# Substitutions in a nanobody against a Bacillota transcriptional protein

The target is a Bacillota protein annotated as "Transcriptional", possibly a single domain of it: MDKILSLLRNNARLSHRELGVMLGISEAEAALRIKKLEDEGIIKGYLTICNESKIDQAPVHAMIELKVVPMKEFGFQDIANRVVALEAVDSVYLMAGDYDLAVFVKGKTMQEVATFVAKRLATLDSVISTNTHFILNKYKENGIMLEDGSTQDIRSTLKSE

Starting nanobody, numbered sequentially like the target: EVQLVESGGGLVQPGGSLRLSCAASGFTFRRHAMSWVRQAPGKGLEWIGRIELLDYTEYNPSLQSLVTISRDNSKNTLYLQMNSLRAEDTATYYCARNDPLDPEEFDYWGQGTTVTVSS

A model of the two together, with the target as the first chain:
């Protein structure tokens, strides 16, 4: 793995100057190597992982199970591309087990998400069934802990009384 | 600020072709579904079609053979190609950005460009 990629995966906020110091290369060379990784499609993007319980008007998240009929020559790729093309879809995974695709969606309300599933996912060609699971809380995401681990402290319970 | 500006309208003879453009700014164009909608004089809005991520398209069945929607993400520009135009295609043509969750809702509209088809 390219060292610059490893560093960015641990801290994507490193500047080109900081990366240059850590790698023993110039700031300009670090910038060129990052741009090359982006142009080649090795780096697809950057995300911020947020504790949504601490922000106002946090979105509702859902995971939708899709069962589909695979295409003979293309397997699941055609239906996966059609699902990926839907703007509201955050993630799509090909699954082993009882269902074929795990589809992650967010919206302002549970009703918006349910309507989306009915109008856009359930109506896709090849989709046999959908099963929607609303995500009530996120504890850890991409290795980042989102909750305080001290919620069982008896002093915290007494303090709130 | 989200802005949508249509251009390319005008007078065209029956049987002719026309390509409309919609310049988009103020948002990440390639990550949004976009639609074309038209309104003939004295008529309601008529949805023409939509282009989604990965450039999948969906069209009004009554117009499907006459129109093609495309876009150039490097220029933030949406296109509507119309062929074999008739007088009934005279309308104001709008580009609109679709709501992410409801394909029948639009959160931003352009001002429109007028197409007149006359013999």
């Amino acid at each position: 793995m390219d060292k610059i990629l490893s560093l960015l995966r641990n801290n994507a906020r490193l500047s080109h100057r900081e990366l240059g110091v850590m790698l023993g290369i110039s700031e300009a060379e670090a910038a060129l190597r990052i741009k090359k990784l982006e142009d080649e499609g090795i780096i697809k993007g950057y995300l911020t992982i947020c504790n949504e319980s601490k922000i106002d008007q946090a979105p509702v998240h859902a995971m939708i199970e899709l069962k589909v009929v695979p295409m003979k020559e293309f397997g699941f790729q055609d239906i996966a591309n059609r699902v990926v093309a839907l703007e509201a879809v955050d993630s799509v995974y090909l699954m082993a087990g009882d269902y074929d695709l795990a589809v992650f969606v967010k919206g302002k309300t549970m009703q918006e998400v349910a309507t989306f599933v009915a109008k856009r996912l359930a109506t896709l060609d090849s989709v046999i069934s959908t099963n929607t699971h609303f995500i009530l809380n996120k504890y850890k995401e991409n290795g980042i802990m989102l909750e305080d681990g001290s919620t069982q402290d008896i002093r915290s319970t007494l303090k709130s009384e | 600020e989200v802005q949508l500006v249509e251009s390319g309208g005008g007078l065209v003879q029956p049987g002719g072709s026309l390509r409309l453009s919609c310049a988009a700014s103020g948002f990440t164009f390639r990550r949004h579904a976009m639609s074309w909608v038209r309104q003939a004089p004295g008529k309601g809005l008529e949805w023409i079609g939509r282009i989604e991520l990965l450039d999948y398209t969906e069209y009004n069945p009554s117009l499907q053979s006459l129109v093609t929607i495309s876009r150039d993400n490097s220029k933030n520009t949406l296109y509507l190609q119309m062929n074999s135009l008739r007088a009934e295609d005279t309308a104001t043509y709008y580009c609109a950005r679709n709501d992410p969750l409801d394909p029948e809702e639009f959160d931003y509209w352009g001002q429109g460009t007028t197409v007149t088809v006359s013999s």

All structures and effects described here are a model's predictions, unverified by experiment.

## CDR1, CDR2 and the target surface around R82 and E87

The first variant combined R31→N and E52→D in the binder. R31 only grazed target E87, while E52 formed salt bridges with target R82 and R120. In this binder, the pair sharply reduced predicted binding. No reliable binding mode emerged. The shorter aspartate may have reached the arginines less easily in this background, but neither substitution was tested alone.

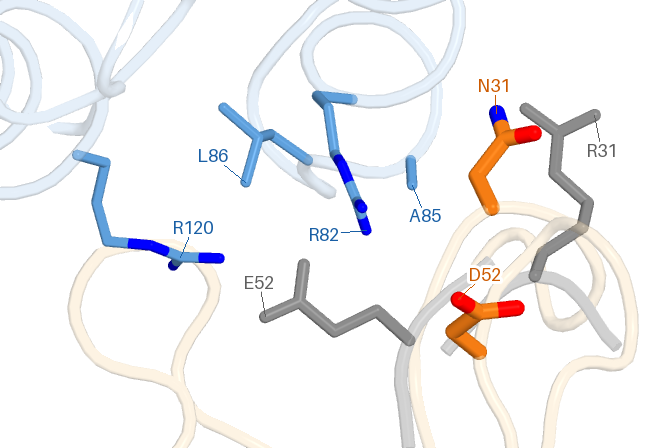
E52→D and R31→N, with old side chains in gray, new ones in orange, and target R82, A85 and R120 in blue. Each close-up shows one of several predicted models, with close polar atoms joined by dashes; the discussion ignores those that don't recur across predictions.

Again from the starting sequence, E52→R reversed that acid's charge, and Y56→H replaced a tyrosine lying against target N81, R82 and A85. With these introduced, predicted affinity fell steeply. The binder could not be placed with confidence, plausibly because R52 would face the target's own arginines.

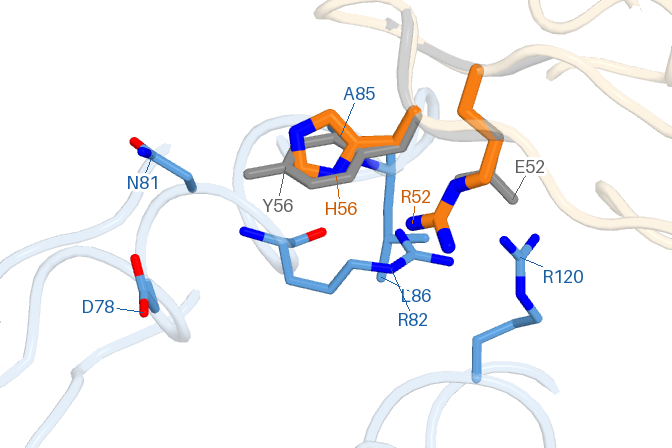
E52→R and Y56→H, overlaid on the earlier design's pose, with target N81, R82, A85 and R120.

H32→K and A33→T changed CDR1, where H32 touched and hydrogen-bonded to target E87, and A33 bonded to it through its backbone. Applied to this binder, they were predicted to be beneficial, and the variant became the working design. K32 formed a salt bridge with target E87, and T33 added a side-chain hydrogen bond to the backbone one. Binder E58 also gained a salt bridge to target R82. An amine and a hydroxyl both suit a carboxylate, so either substitution could have helped.

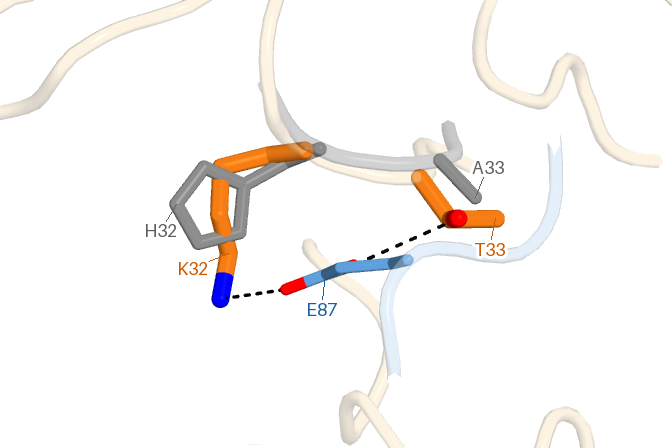
H32→K and A33→T beside target E87.

Next, T33→E replaced that threonine, and R50→S removed a positive charge close to target R120. Together they greatly weakened modelled binding. E33 kept the backbone bond and bridged to target R120, but also brought its charge near target E87, while S50 made no lasting contact. Repulsion between the acids may have outweighed the new bridge.

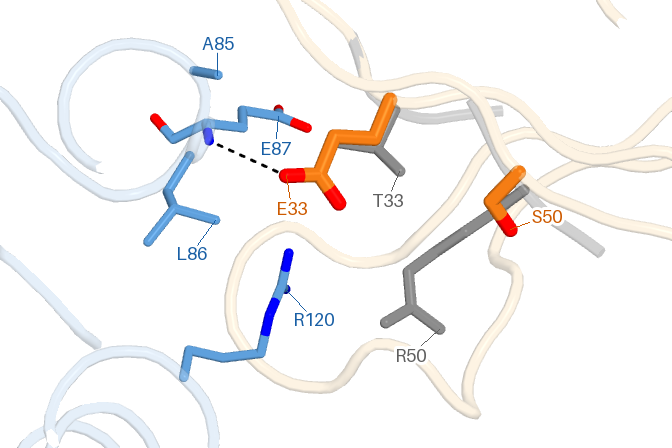
T33→E and R50→S with target A85, E87 and R120.

## CDR3 near target F116, and the neighboring loops

E58→R reversed the binder residue paired with target R82, and L101→V shortened a leucine nestled against target A88, G107, E112 and F116. With both in place, computed affinity dropped heavily. There was no trustworthy pose to inspect, though charge repulsion and poorer nonpolar contact were both plausible causes.

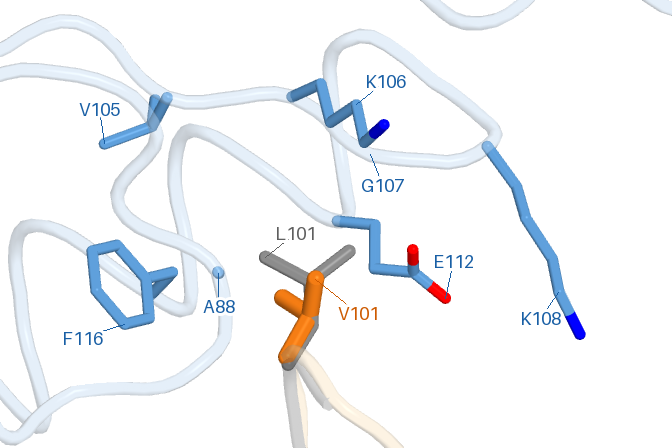
L101→V with target A88, G107, E112 and F116.

K32→H undid the lysine bridging to target E87, while Y56→F took the hydroxyl off a ring resting on target R82 and A85. The combination was predicted to be highly detrimental. The complex was too uncertain for contacts to explain the loss.

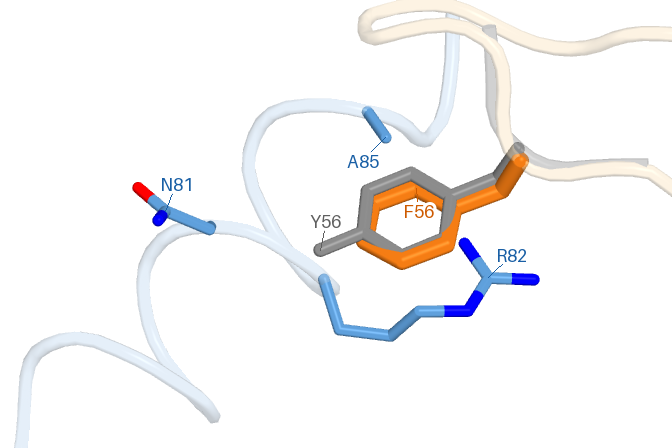
Y56→F with target N81, R82 and A85.

L101→F enlarged the leucine facing target A88, G107, E112 and F116, and E105→K changed a binder residue with no steady target contact. In this binder, they boosted predicted binding, and both were carried forward. F101 kept the leucine's partners and also reached target K106, while K105 stayed off the interface. Binder D102 gained contact with target T115 and a salt bridge to K119, which binder P103 now touched too. The binder's T33 side-chain bond and L54's contact with target N81 were lost. Fuller packing by the ring was the likelier explanation, although the charge change could have contributed.

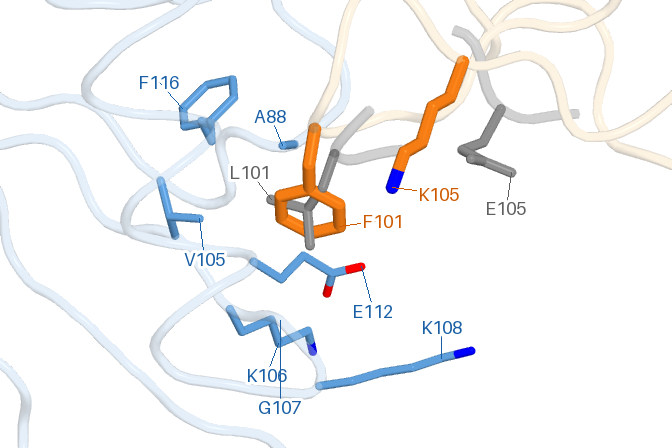
L101→F and E105→K with target A88, K106, G107, E112 and F116.

## CDR2 along the target's N81–A85 helix

E52→D shortened the acid bridging target R82 and R120, and Y56→F altered the ring against target N81, R82 and A85. With these introduced, predicted affinity fell far below the working design's. D52 touched target A85 but made no salt bridges, while F56 kept the ring contacts. The backbone bonds from binder T33 and L53 to target E87 and A85 disappeared, as did binder E58's bridge, suggesting that the loops had shifted.

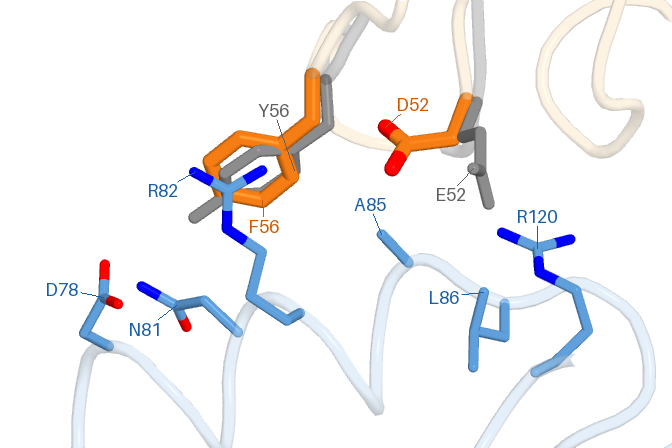
Y56→F and E52→D with target N81, R82, A85 and R120.

Another variant combined R31→N, E52→D, L54→G and D107→V. Binder R31 brushed target E87, E52 bridged the target arginines, L54 leaned on target A85, and D107 had no stable contact. The set was predicted to be beneficial and became the working design. Here D52 kept the bridges to target R82 and R120 and also touched A85. Binder N31 still only brushed target E87, G54 and V107 made no steady contact, and K32 lost its salt bridge. Glycine may have let CDR2 settle so that the shorter acid could reach, which would fit aspartate's poor showing alongside L54, but no variant isolated this.

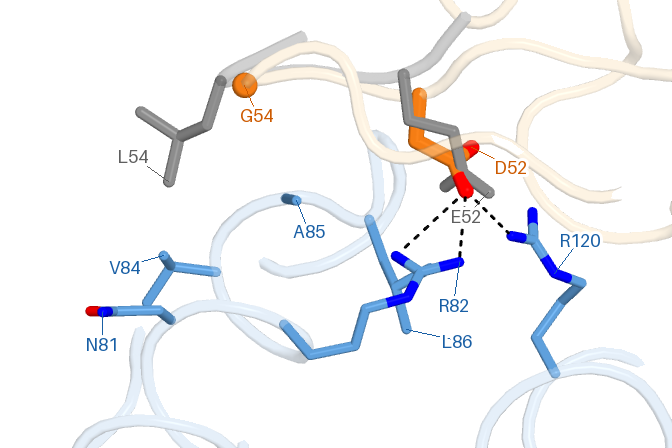
E52→D and L54→G with target N81, R82, A85 and R120.

## Around target T115, K119 and R120

R50→D reversed the binder charge near target R120, and D102→L replaced an aspartate that touched target T115 and bridged to K119. The pair strongly reduced modelled binding. D50 found no steady partner, and L102 kept only the T115 contact. Losing the bridge to the target lysine was a likely cost.

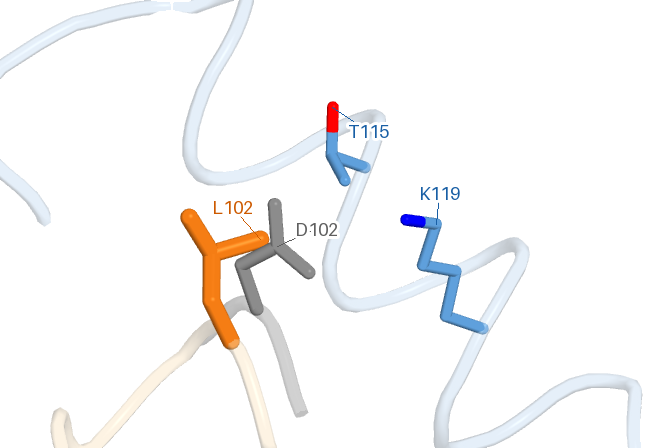
D102→L with target T115 and K119.

Y56→F, on the ring against target N81, R82 and A85, came with P103→E, at a proline lying along target K119 and R120. With these introduced, computed affinity fell sharply. F56 kept its contacts and E103 bridged to target R120, but binder E104 lost a bridge to target K119, and binder D102 left target T115. Proline's rigidity may have been positioning its neighbors, though the missing hydroxyl could also have mattered.

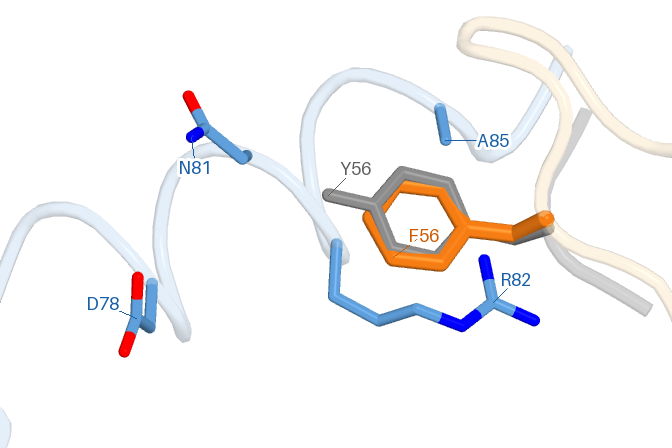
Y56→F with target D78, N81, R82 and A85.

D102→E lengthened the acid facing target T115 and K119, and P103→E again replaced the proline on target K119 and R120. This was predicted to be very detrimental. E103 touched and bridged to target R120, but E102 lost steady contact, and the bridges from binder D52 to target R120 and binder E104 to target K119 vanished. Placement of the acids seemed to matter more than total charge.

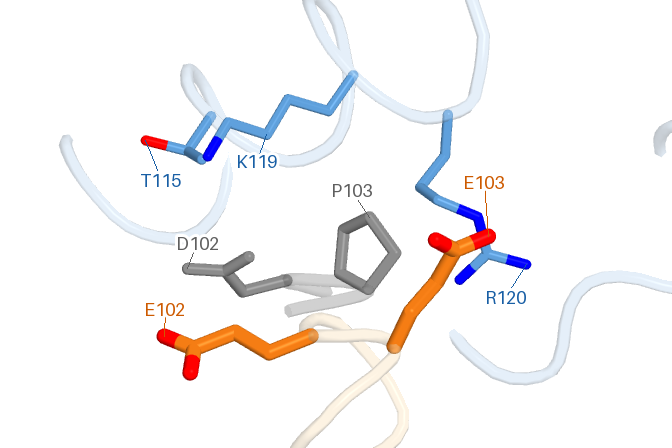
D102→E and P103→E with target T115, K119 and R120.

## The binder's aromatic side chains and their surroundings

D52→E lengthened the acid contacting target R82, A85 and R120, while F101→Y added a hydroxyl to the ring against target A88, K106, G107, E112 and F116. In this binder, they reduced predicted binding. Y101 kept those contacts and hydrogen-bonded to the target K106 backbone, but E52 lost the R82 bridge. Glutamate may have fitted less well in the loop now containing G54.

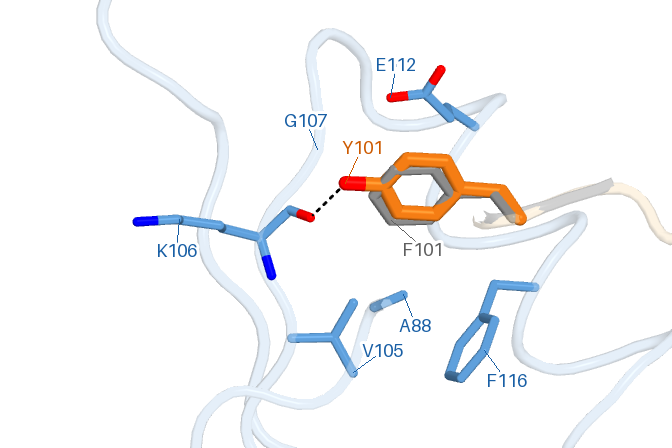
F101→Y with target A88, K106, G107, E112 and F116.

R50→Y, D52→N, Y56→A and E58→R rewrote much of CDR2. R50 had sat near target R120, D52 and E58 had bridged to target arginines, and Y56 had covered target N81, R82 and A85. With these introduced, expected affinity plunged. No dependable pose was found, perhaps because the acids and the ring at 56 were removed together.

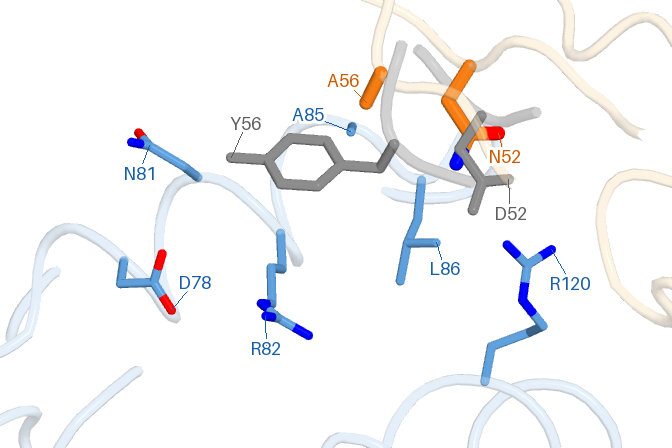
D52→N and Y56→A with target N81, R82, A85 and R120.

R50→L removed the charge near target R120, and L53→I reshaped a residue that touched target A85 and E87 and shared a backbone hydrogen bond with A85. The pair was predicted to be roughly neutral and was not kept. I53 retained the bond and the A85 contact but lost E87. L50 only skimmed target R120, which now paired with binder E58, and binder D102 added contact with target K119. Small gains and losses may have cancelled.

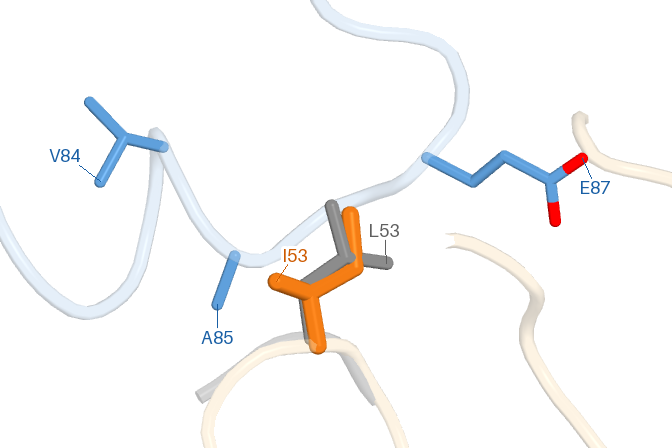
L53→I with target V84, A85 and E87.

T33→A trimmed a residue whose backbone bonded to target E87, and D99→G removed an acid close to target E112. Together they greatly reduced computed binding. A33 kept its bond, G99 made no stable contact, binder K32 regained its bridge to target E87, and binder D102 added contact with target K119. However, binder D52 left target A85, and binder E58 lost its bridge to target R82. These mixed changes did not clearly explain so large a drop.

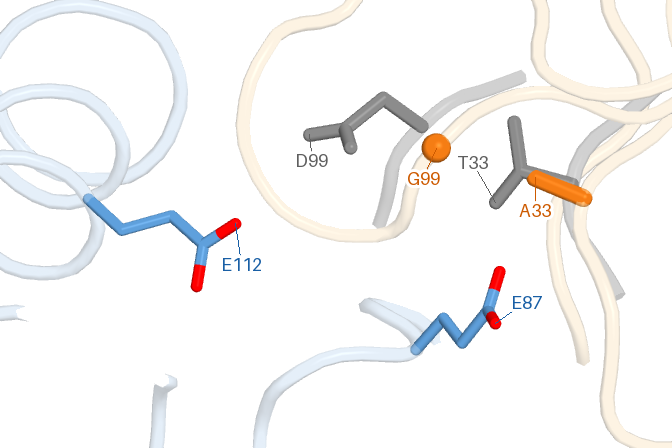
T33→A and D99→G with target E87 and E112.

Y56→F, facing target N81, R82 and A85, was paired with F101→V, facing target A88, K106, G107, E112 and F116. With both present, predicted affinity fell steeply. F56 kept its contacts, but V101 reached only target E112 and F116, and binder P100 lost touch with target A88. Valine was probably too small for this patch, although Y56→F may have shared the blame.

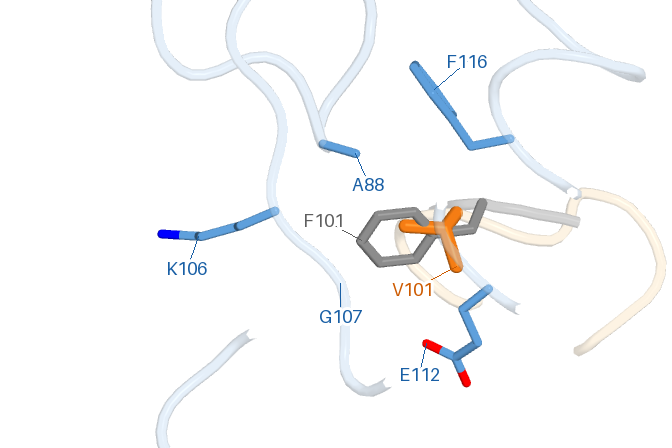
F101→V with target A88, K106, G107, E112 and F116.

K32→H replaced a lysine resting against target E87, and D52→L replaced the acid contacting target R82, A85 and R120. Applied to this binder, they were predicted to be detrimental. H32 hydrogen-bonded to target E87, while L52 kept only the A85 contact. Binder Y56 left target N81 but hydrogen-bonded to R82, and binder E58 bridged to target R120, which may have partly offset the lost salt bridges.

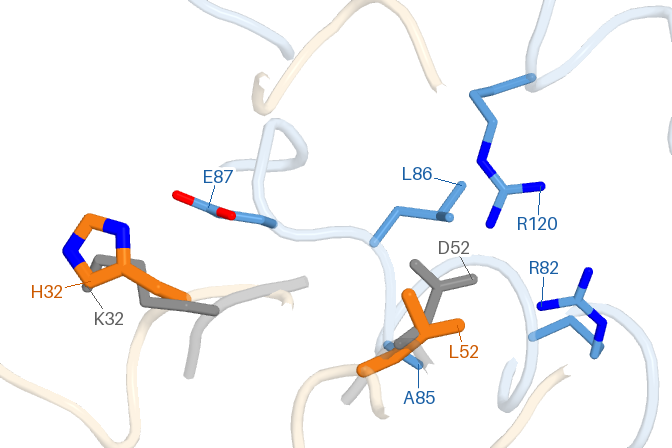
D52→L and K32→H with target R82, A85, E87 and R120.

## The whole interface

The best design carried R31→N, H32→K, A33→T, E52→D, L54→G, L101→F, E105→K and D107→V. It was predicted to bind far better than the starting nanobody, with a confidently modelled interface.

Final sequence: EVQLVESGGGLVQPGGSLRLSCAASGFTFRNKTMSWVRQAPGKGLEWIGRIDLGDYTEYNPSLQSLVTISRDNSKNTLYLQMNSLRAEDTATYYCARNDPFDPEKFVYWGQGTTVTVSS

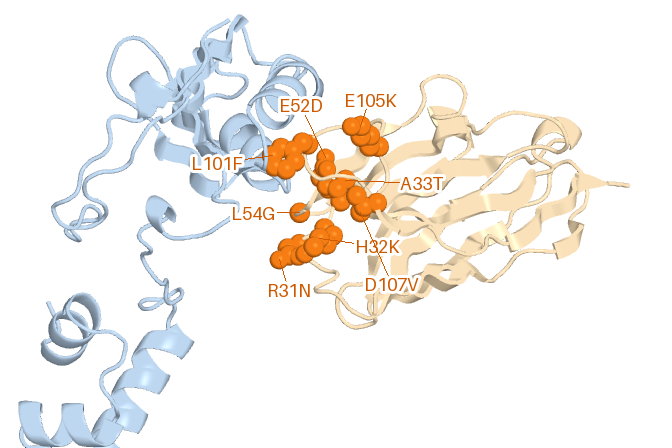
The final complex, with the target in pale blue, the binder in pale orange, and side chains that differ from the start as orange spheres.

Because substitutions always came in groups, preferences at single positions are inferences. In CDR2, the predictions favored acids at binder 52 and 58 facing the target's R82 and R120 patch, with aspartate at 52 doing well only in designs containing G54. They also favored tyrosine at 56 against target N81, R82 and A85. Every variant that replaced it fared far worse, even where phenylalanine kept the ring contacts. Backbone hydrogen bonds from binder 33 and 53 held target E87 and A85, with lysine at 32 and threonine at 33 the preferred CDR1 pair.

In CDR3, the predictions favored a large nonpolar ring at binder 101 for the target patch formed by A88, K106, G107, E112 and F116. Next to it, they favored the binder's D102, P103 and E104, a proline flanked by acids, facing target K119.

They argued against valine at binder 101, glutamate at 33 or 103, arginine at 52 or 58, and replacing D102. Removing an apparent charge conflict at binder R50 or D99 brought no predicted gain in the combinations tried, and a new salt bridge was no guarantee of improvement when existing ones were lost.